# Fitting a nanobody to a bacterial NAD(P)-binding domain-containing protein

This site on a bacterial NAD(P)-binding domain-containing protein poses a mixed chemical problem. Nonpolar side chains on its helices and loops lie beside charged residues and exposed backbone, and covering a polar group costs energy unless a new partner replaces the displaced water.

Target sequence: MTKVLVVGASGATGRLLVQALLNRGLNVVAIVRSPEKISEALRQHTNLQIVCANLLELSETEMVQHVSPCSAIASCLGHNMTWSGIYGQPRWLVTDAIRLLCDAIKANQTQTSTKVVLMNTAGNRNRDLPERISLAQKCIIWLIRALLPPHADNEQAADYLRTEIGQNNPNIEWSVVRPDTLTHEAQVSEYEVHPSPVRSAIFDAGSTSRINVSHFMANLMTDDDLWNKWKGQMPVIYNKSFENKP

Starting nanobody: QVQLVESGGGLVQAGGSLRLSCAASGFIPGILVMAWFRRAPGKEREFVAAIFSIGDLTYYADSVKGRFTISRDHAKNTVSLQMNSLRPEDTAVYYCAANDPGQSIGISERAMHYWGQGTRVTVSA

Folding the sequences together gives this model.
Amino acid sequence: MTKVLVVGASGATGRLLVQALLNRGLNVVAIVRSPEKISEALRQHTNLQIVCANLLELSETEMVQHVSPCSAIASCLGHNMTWSGIYGQPRWLVTDAIRLLCDAIKANQTQTSTKVVLMNTAGNRNRDLPERISLAQKCIIWLIRALLPPHADNEQAADYLRTEIGQNNPNIEWSVVRPDTLTHEAQVSEYEVHPSPVRSAIFDAGSTSRINVSHFMANLMTDDDLWNKWKGQMPVIYNKSFENKP
Amino acid sequence: QVQLVESGGGLVQAGGSLRLSCAASGFIPGILVMAWFRRAPGKEREFVAAIFSIGDLTYYADSVKGRFTISRDHAKNTVSLQMNSLRPEDTAVYYCAANDPGQSIGISERAMHYWGQGTRVTVSA
């Protein structure tokens, strides 16, 4: 039975991902600071193990113990949208978490690779591909990076996987999922996946429901053909039908 | 919860001026963009103008550039739209909007997560 570690599991997308993995018959380890944010029904699932901890404060030994039985790791971490979450510590929550998890994978010294799936954003470029953006979009993204630390953190987390882990790491394979504007929908719906954005996240954003993000991430970790298609890439996901705003 | 309340709409003759105001209340840390959109009768809602929270960087739709000015009062947490040289084509319900930077970073309609109820502007010939 495959075991998956999920960080950011108490967040809106993370909770949906945990449910999607459990529905596929997987064992899930969720590291959360606030286990009460996970629904009671989900907390009672026999295949879910909840670890109440601050991920960034775990010792190396503790981290390796949590990571070692897992064949895949998913991060749905994001900064709280409070003044302290945006401008306070930890400034590099997403980056530091992914780095610590990858360090634990390397320390585990298994002969098989571990899958790492990072939730990110369509506003971030895959610099390994010729992703065209206008000069105006470049300027706005520069401003956002300078003024919004959580965006800079998301960029650096993806850059860590792309440049420091790379394509040829013997222990780690990765994929970075890039939704556009996140929405809440009750059910999985049709979505499309592209290697690069086909819409401007700044001027012509599409929408991606959190449940579709969780569905795609769960499929990446459980479908070897899909994994082989998207490993080492940063797929962009859009709902095929966009909900209109009032 | 973030709430946006527009004011300043009304009836004005072509060539006239009107100033719209949008007051933001509730907890809104990290709002990156505040913007105005409008919906004319029988048409889809369209972008009018946006202003970023820091640096007061602004963007305007081509149809209003040079006539409309968006500005922000950081102390009062309000955004204003000064509309000059109004035309009958500017008749619409005007909506104030703001993004949630945890969910989007853009200025398009789909990037906005908080919306006001709208204020009606009528420009008579």

Structures and outcomes here are computed rather than measured, with each mutation's effect inferred from the predicted interface. Numbering runs sequentially along each chain and follows no antibody scheme. The nanobody's binding loops are CDR1, CDR2 and CDR3. Each trial is made on, and compared with, the working design, meaning the best so far.

## The loop around target F203 and the helical face

Problem 1. Is predicted binding better after I107L in CDR3, or not?

Solution. It is not; it is far worse. Binder I107 rests against target F203 and forms a backbone hydrogen bond with target I202. With leucine, the nanobody cannot be placed reliably. The side chains are equal in size, so isoleucine's branching near the backbone may matter to the fit. I107 stays.

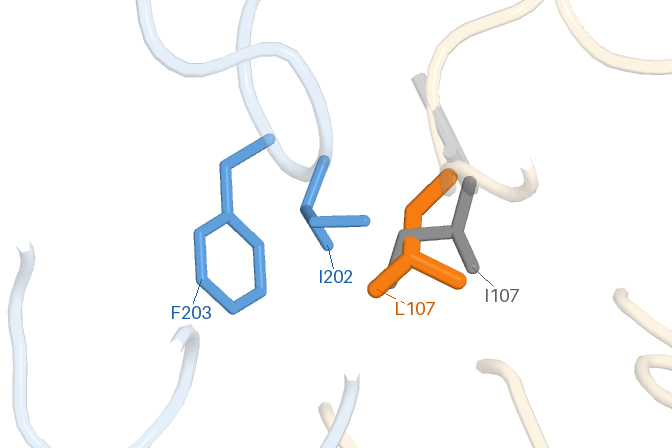
I107L beside target I202 and F203, with the old side chain gray, the new one orange and target residues blue. Throughout, dashed lines are the polar contacts of just the one model drawn; the text follows the consensus of the predictions, so the two can differ.

Problem 2. Which direction does predicted binding move with L32I in CDR1 and I54V in CDR2?

Solution. Downward, so neither is kept. Binder residue 32 shifts from target I144 to L148, while residue 54 still meets target L147. In CDR3, Q103 loses its backbone bond to target L182, and S104 leaves target T181. The nanobody may be seated differently, but neither mutation can be blamed alone.

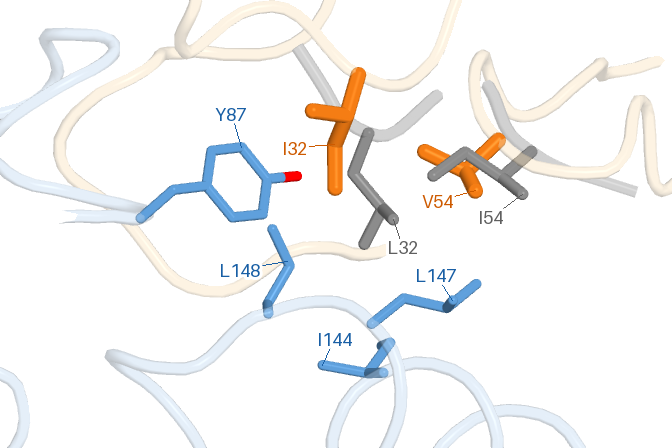
I54V and L32I with target Y87, I144, L147 and L148.

Problem 3. Do P29L in CDR1 and S108T in CDR3 reduce the binder's predicted hold on the target?

Solution. Yes, greatly, and the pair is dropped. Binder P29 lies against target T82 and W83, while S108 touches target F203 and hydrogen-bonds to the backbone of I202 and A205. The variant's position is too uncertain to show which of these interactions suffers.

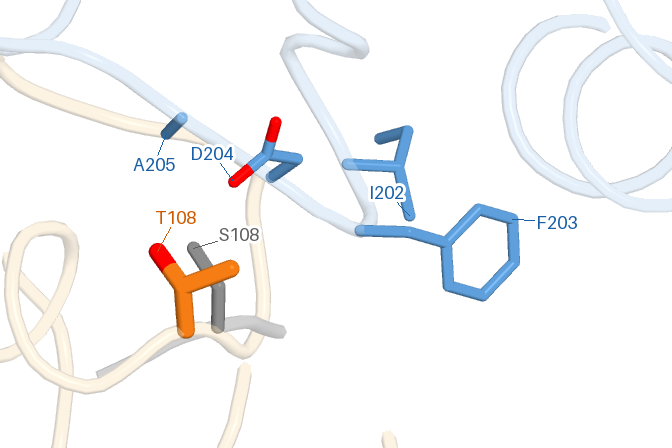
S108T with target I202, F203, D204 and A205.

Problem 4. Tag the prediction for Y59A in CDR2 as better, worse or a tie.

Solution. Worse. The ring of binder Y59 leans on target I140, a helix residue, whereas alanine makes no lasting contact. A methyl group is probably too short to cover this nonpolar surface. Tyrosine stays.

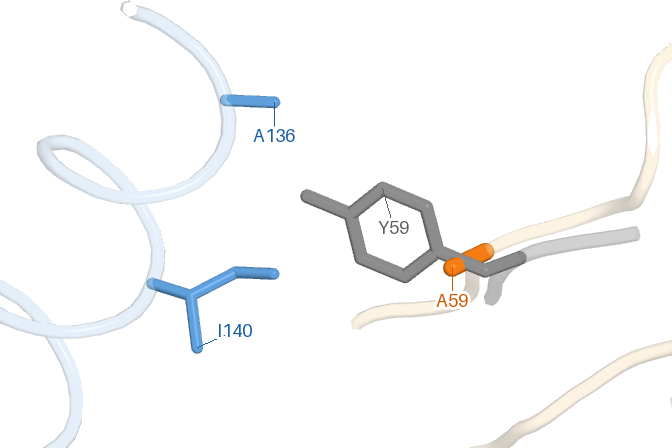
Y59A with target A136 and I140.

Problem 5. Is modelled binding better after S108V in CDR3, or not?

Solution. Not better; it is about unchanged. Valine gives up serine's hydrogen bonds to target I202 and A205 and sits against F203, D204 and A205. Binder I54 also gains contact with target L143. Added packing may offset the lost bonds. The working design keeps serine.

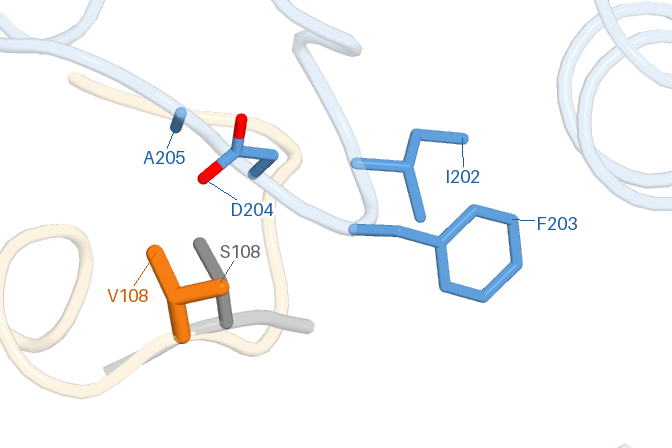
S108V with target I202, F203, D204 and A205.

## Around target M81, L143 and L147

Problem 6. Which way does predicted binding move with F27I in CDR1?

Solution. Nowhere; it stays roughly flat. Binder F27 only grazes target M81 and W83, and isoleucine finds no consistent partner, so there is apparently little to lose. The mutation is not adopted.

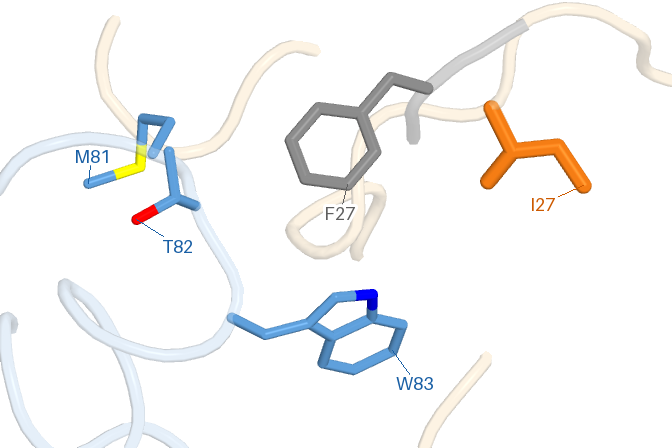
F27I with target M81, T82 and W83.

Problem 7. Do L57K in CDR2 and H113Y in CDR3 loosen the predicted hold?

Solution. Yes, the hold is reduced, and both are discarded. Binder L57 covers target L143, while H113 just brushes target T181, L182 and K245. The variant has no dependable placement. A charged lysine could suit the target's leucine poorly, but the trial does not separate that from the bulkier tyrosine.

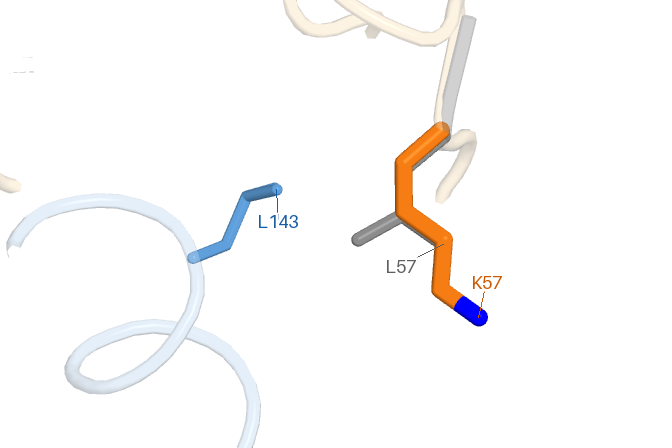
L57K with target L143.

Problem 8. Better, worse or tie: which tag fits the prediction for I54L in CDR2?

Solution. Better, and L54 enters the working design. Both side chains meet target L147, and binder Y59 loses its contact with target I140. Leucine's shape may suit the helix, but the contacts do not explain the gain.

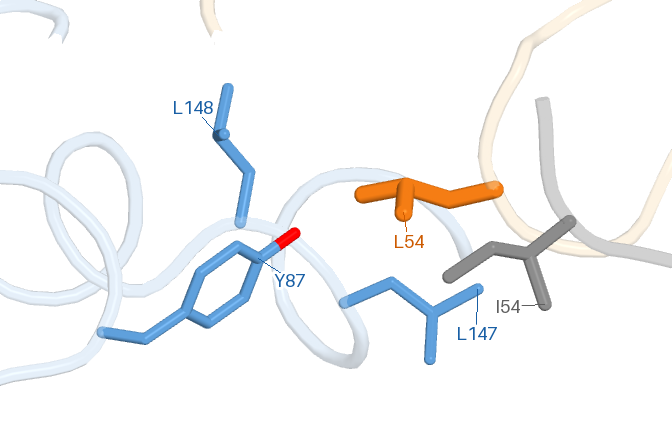
I54L with target Y87, L147 and L148.

Problem 9. Is predicted binding better after F52I in CDR2 and G102E in CDR3, or not?

Solution. No, it is worse, and neither is kept. Binder residue 52 still meets target I140. Glutamate settles against target M81, where glycine only skimmed M81 and L182, and binder P29 gains contact with target T82. Losing an aromatic ring, losing glycine's flexibility or placing a charge against methionine could each outweigh the added contact.

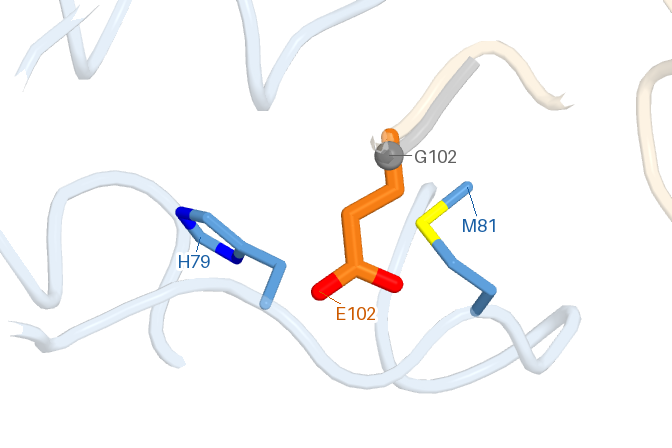
G102E with target H79 and M81.

Problem 10. Which direction does computed binding move with P101F in CDR3?

Solution. Upward, so F101 joins L54 in the working design. Proline hardly reaches target M81 and L148, whereas phenylalanine presses against both, along with P150 and H151. Binder P29 also gains contact with target T82. The larger side chain probably helps by burying a mostly nonpolar patch.

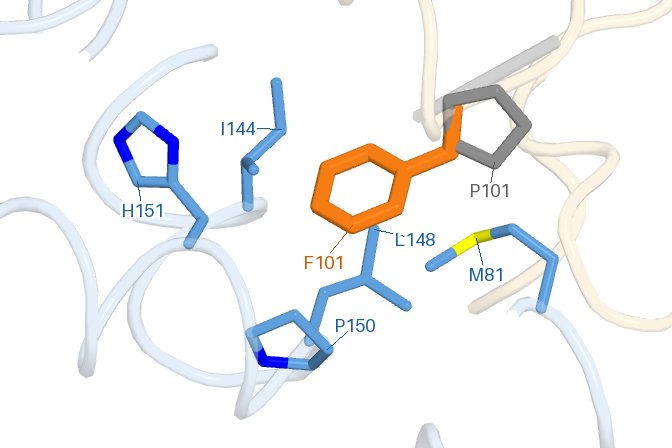
P101F with target M81, I144, L148, P150 and H151.

## Where CDR2 and CDR3 meet the target

Problem 11. Do L57G in CDR2 and S108D in CDR3 weaken the predicted hold?

Solution. Yes, severely, and both are dropped. Glycine removes the binder's contact with target L143. Aspartate preserves serine's hydrogen bonds but brings a negative charge close to target D204. Lost nonpolar contact and charge repulsion are both plausible causes, in unknown shares.

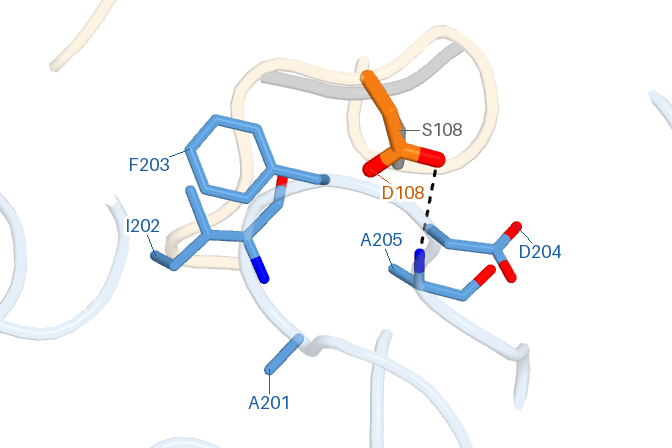
S108D with target A201, I202, F203, D204 and A205.

Problem 12. Tag the prediction for F101I in CDR3 as better, worse or a tie.

Solution. A tie, so F101 stays. Isoleucine keeps contact with target M81 and L148 and exchanges P150 and H151 for I86. This suggests that the patch accepts nonpolar bulk whether or not it is aromatic.

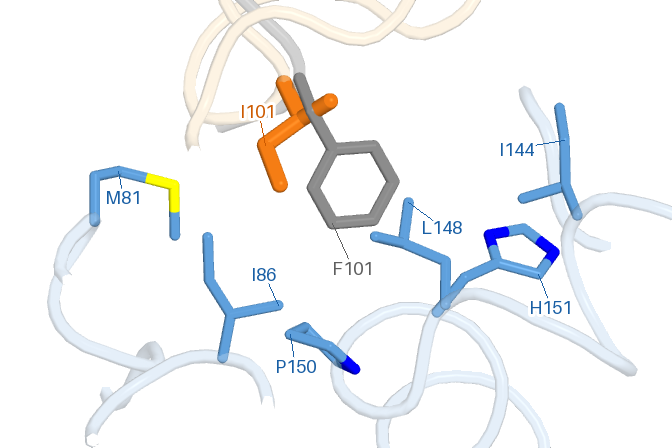
F101I with target M81, I86, I144, L148, P150 and H151.

Problem 13. Is binding expected to be better after Y59F in CDR2, or not?

Solution. Not better; it is much the same. In the working design, Y59 rests on target F203, and phenylalanine reaches both F203 and I140. Given the earlier loss with alanine, the ring seems to matter more than its hydroxyl. Tyrosine is retained.

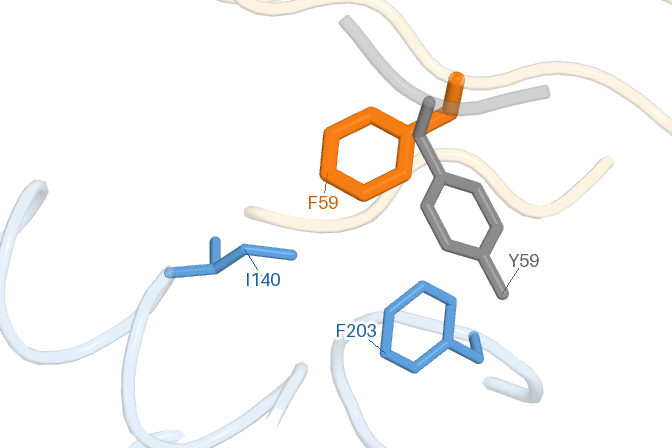
Y59F with target I140 and F203.

Problem 14. Which way does predicted binding move with F101G and Q103L, both in CDR3?

Solution. Downward, and the working design stands. Glycine leaves only a faint touch on target M81. Binder residue 103 loses its backbone bond to target L182, and binder L32 parts from target I144. Uncovering the nonpolar patch would fit the other results at position 101, although Q103L may also contribute.

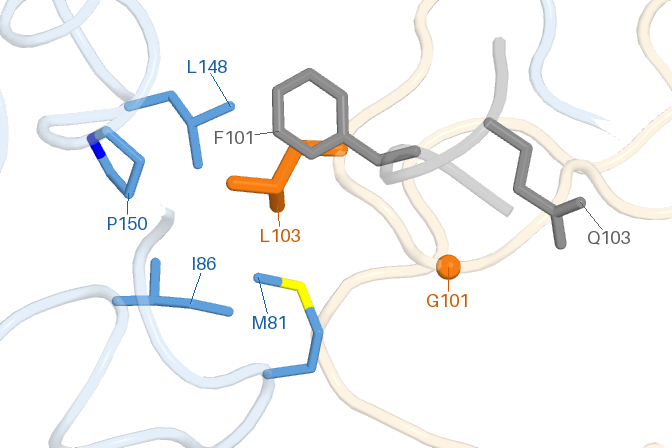
Q103L and F101G with target M81, I86, L148 and P150, the old binder laid onto the new pose.

Problem 15. Do L54V in CDR2 and S108T in CDR3 reduce the predicted hold?

Solution. No, it becomes far firmer, and both are carried forward. Binder L54 meets target L147, but the smaller valine nestles among L143, I144, L147 and L148. T108 stays against target F203 without serine's hydrogen bonds. Elsewhere, binder S104 gains a hydrogen bond to target T181, binder G106 pairs its backbone with target A201, and binder F101 trades target H151 for I86.

These scattered changes suggest that the loops settle into a closer fit, though neither mutation can take sole credit. V54 and T108 each appeared earlier in a losing pair, before F101 was present, so the partner mutations or the changed background may explain the difference.

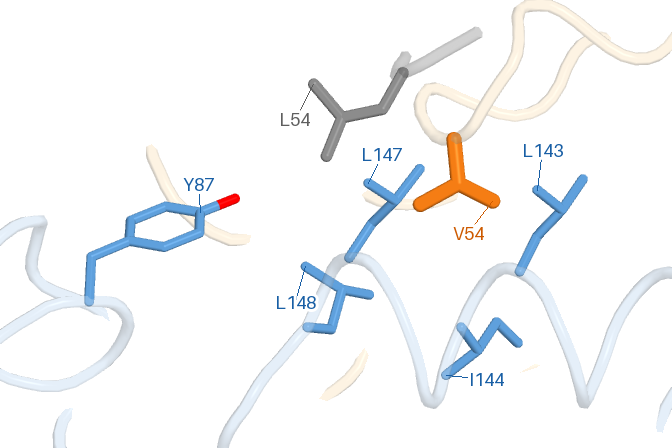
L54V with target Y87, L143, I144, L147 and L148.

## The whole interface

The best design comes from trial 15 and differs from the start by I54V, P101F and S108T. Its interface is modelled with confidence, and its predicted binding is far better than the starting nanobody's.

Final sequence: QVQLVESGGGLVQAGGSLRLSCAASGFIPGILVMAWFRRAPGKEREFVAAIFSVGDLTYYADSVKGRFTISRDHAKNTVSLQMNSLRPEDTAVYYCAANDFGQSIGITERAMHYWGQGTRVTVSA

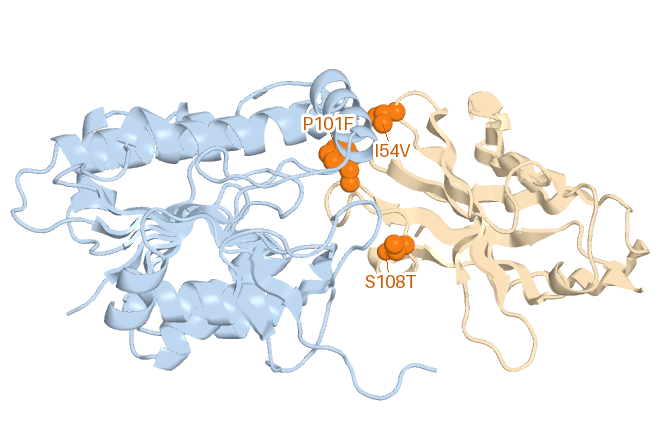
The final complex, with the target pale blue, the binder pale orange and the side chains that differ from the start as orange spheres.

The predictions favor nonpolar cover for the target's helical face from I140 to L147, supplied by binder L32, F52, V54, L57 and Y59. Position 59 does as well with phenylalanine as with tyrosine. At 54, fit appears to depend on context: leucine improves on isoleucine, while valine does best alongside F101 and T108. Position 101 favors a bulky nonpolar side chain, phenylalanine or isoleucine, against target M81 and L148.

Along target A201 to F203, the predictions favor backbone pairing through binder G106 and I107, nonpolar contact from I105, and a small uncharged residue at 108. Binder Q103 and S104 add hydrogen bonds to target L182 and T181, respectively.

In the binder, the predictions argue most directly against leucine at 107 and alanine at 59. Evidence from paired mutations, which is less certain, also discourages lysine or glycine at 57, glycine at 101, acidic residues at 102 or 108, and the mutations P29L, L32I, F52I, Q103L and H113Y.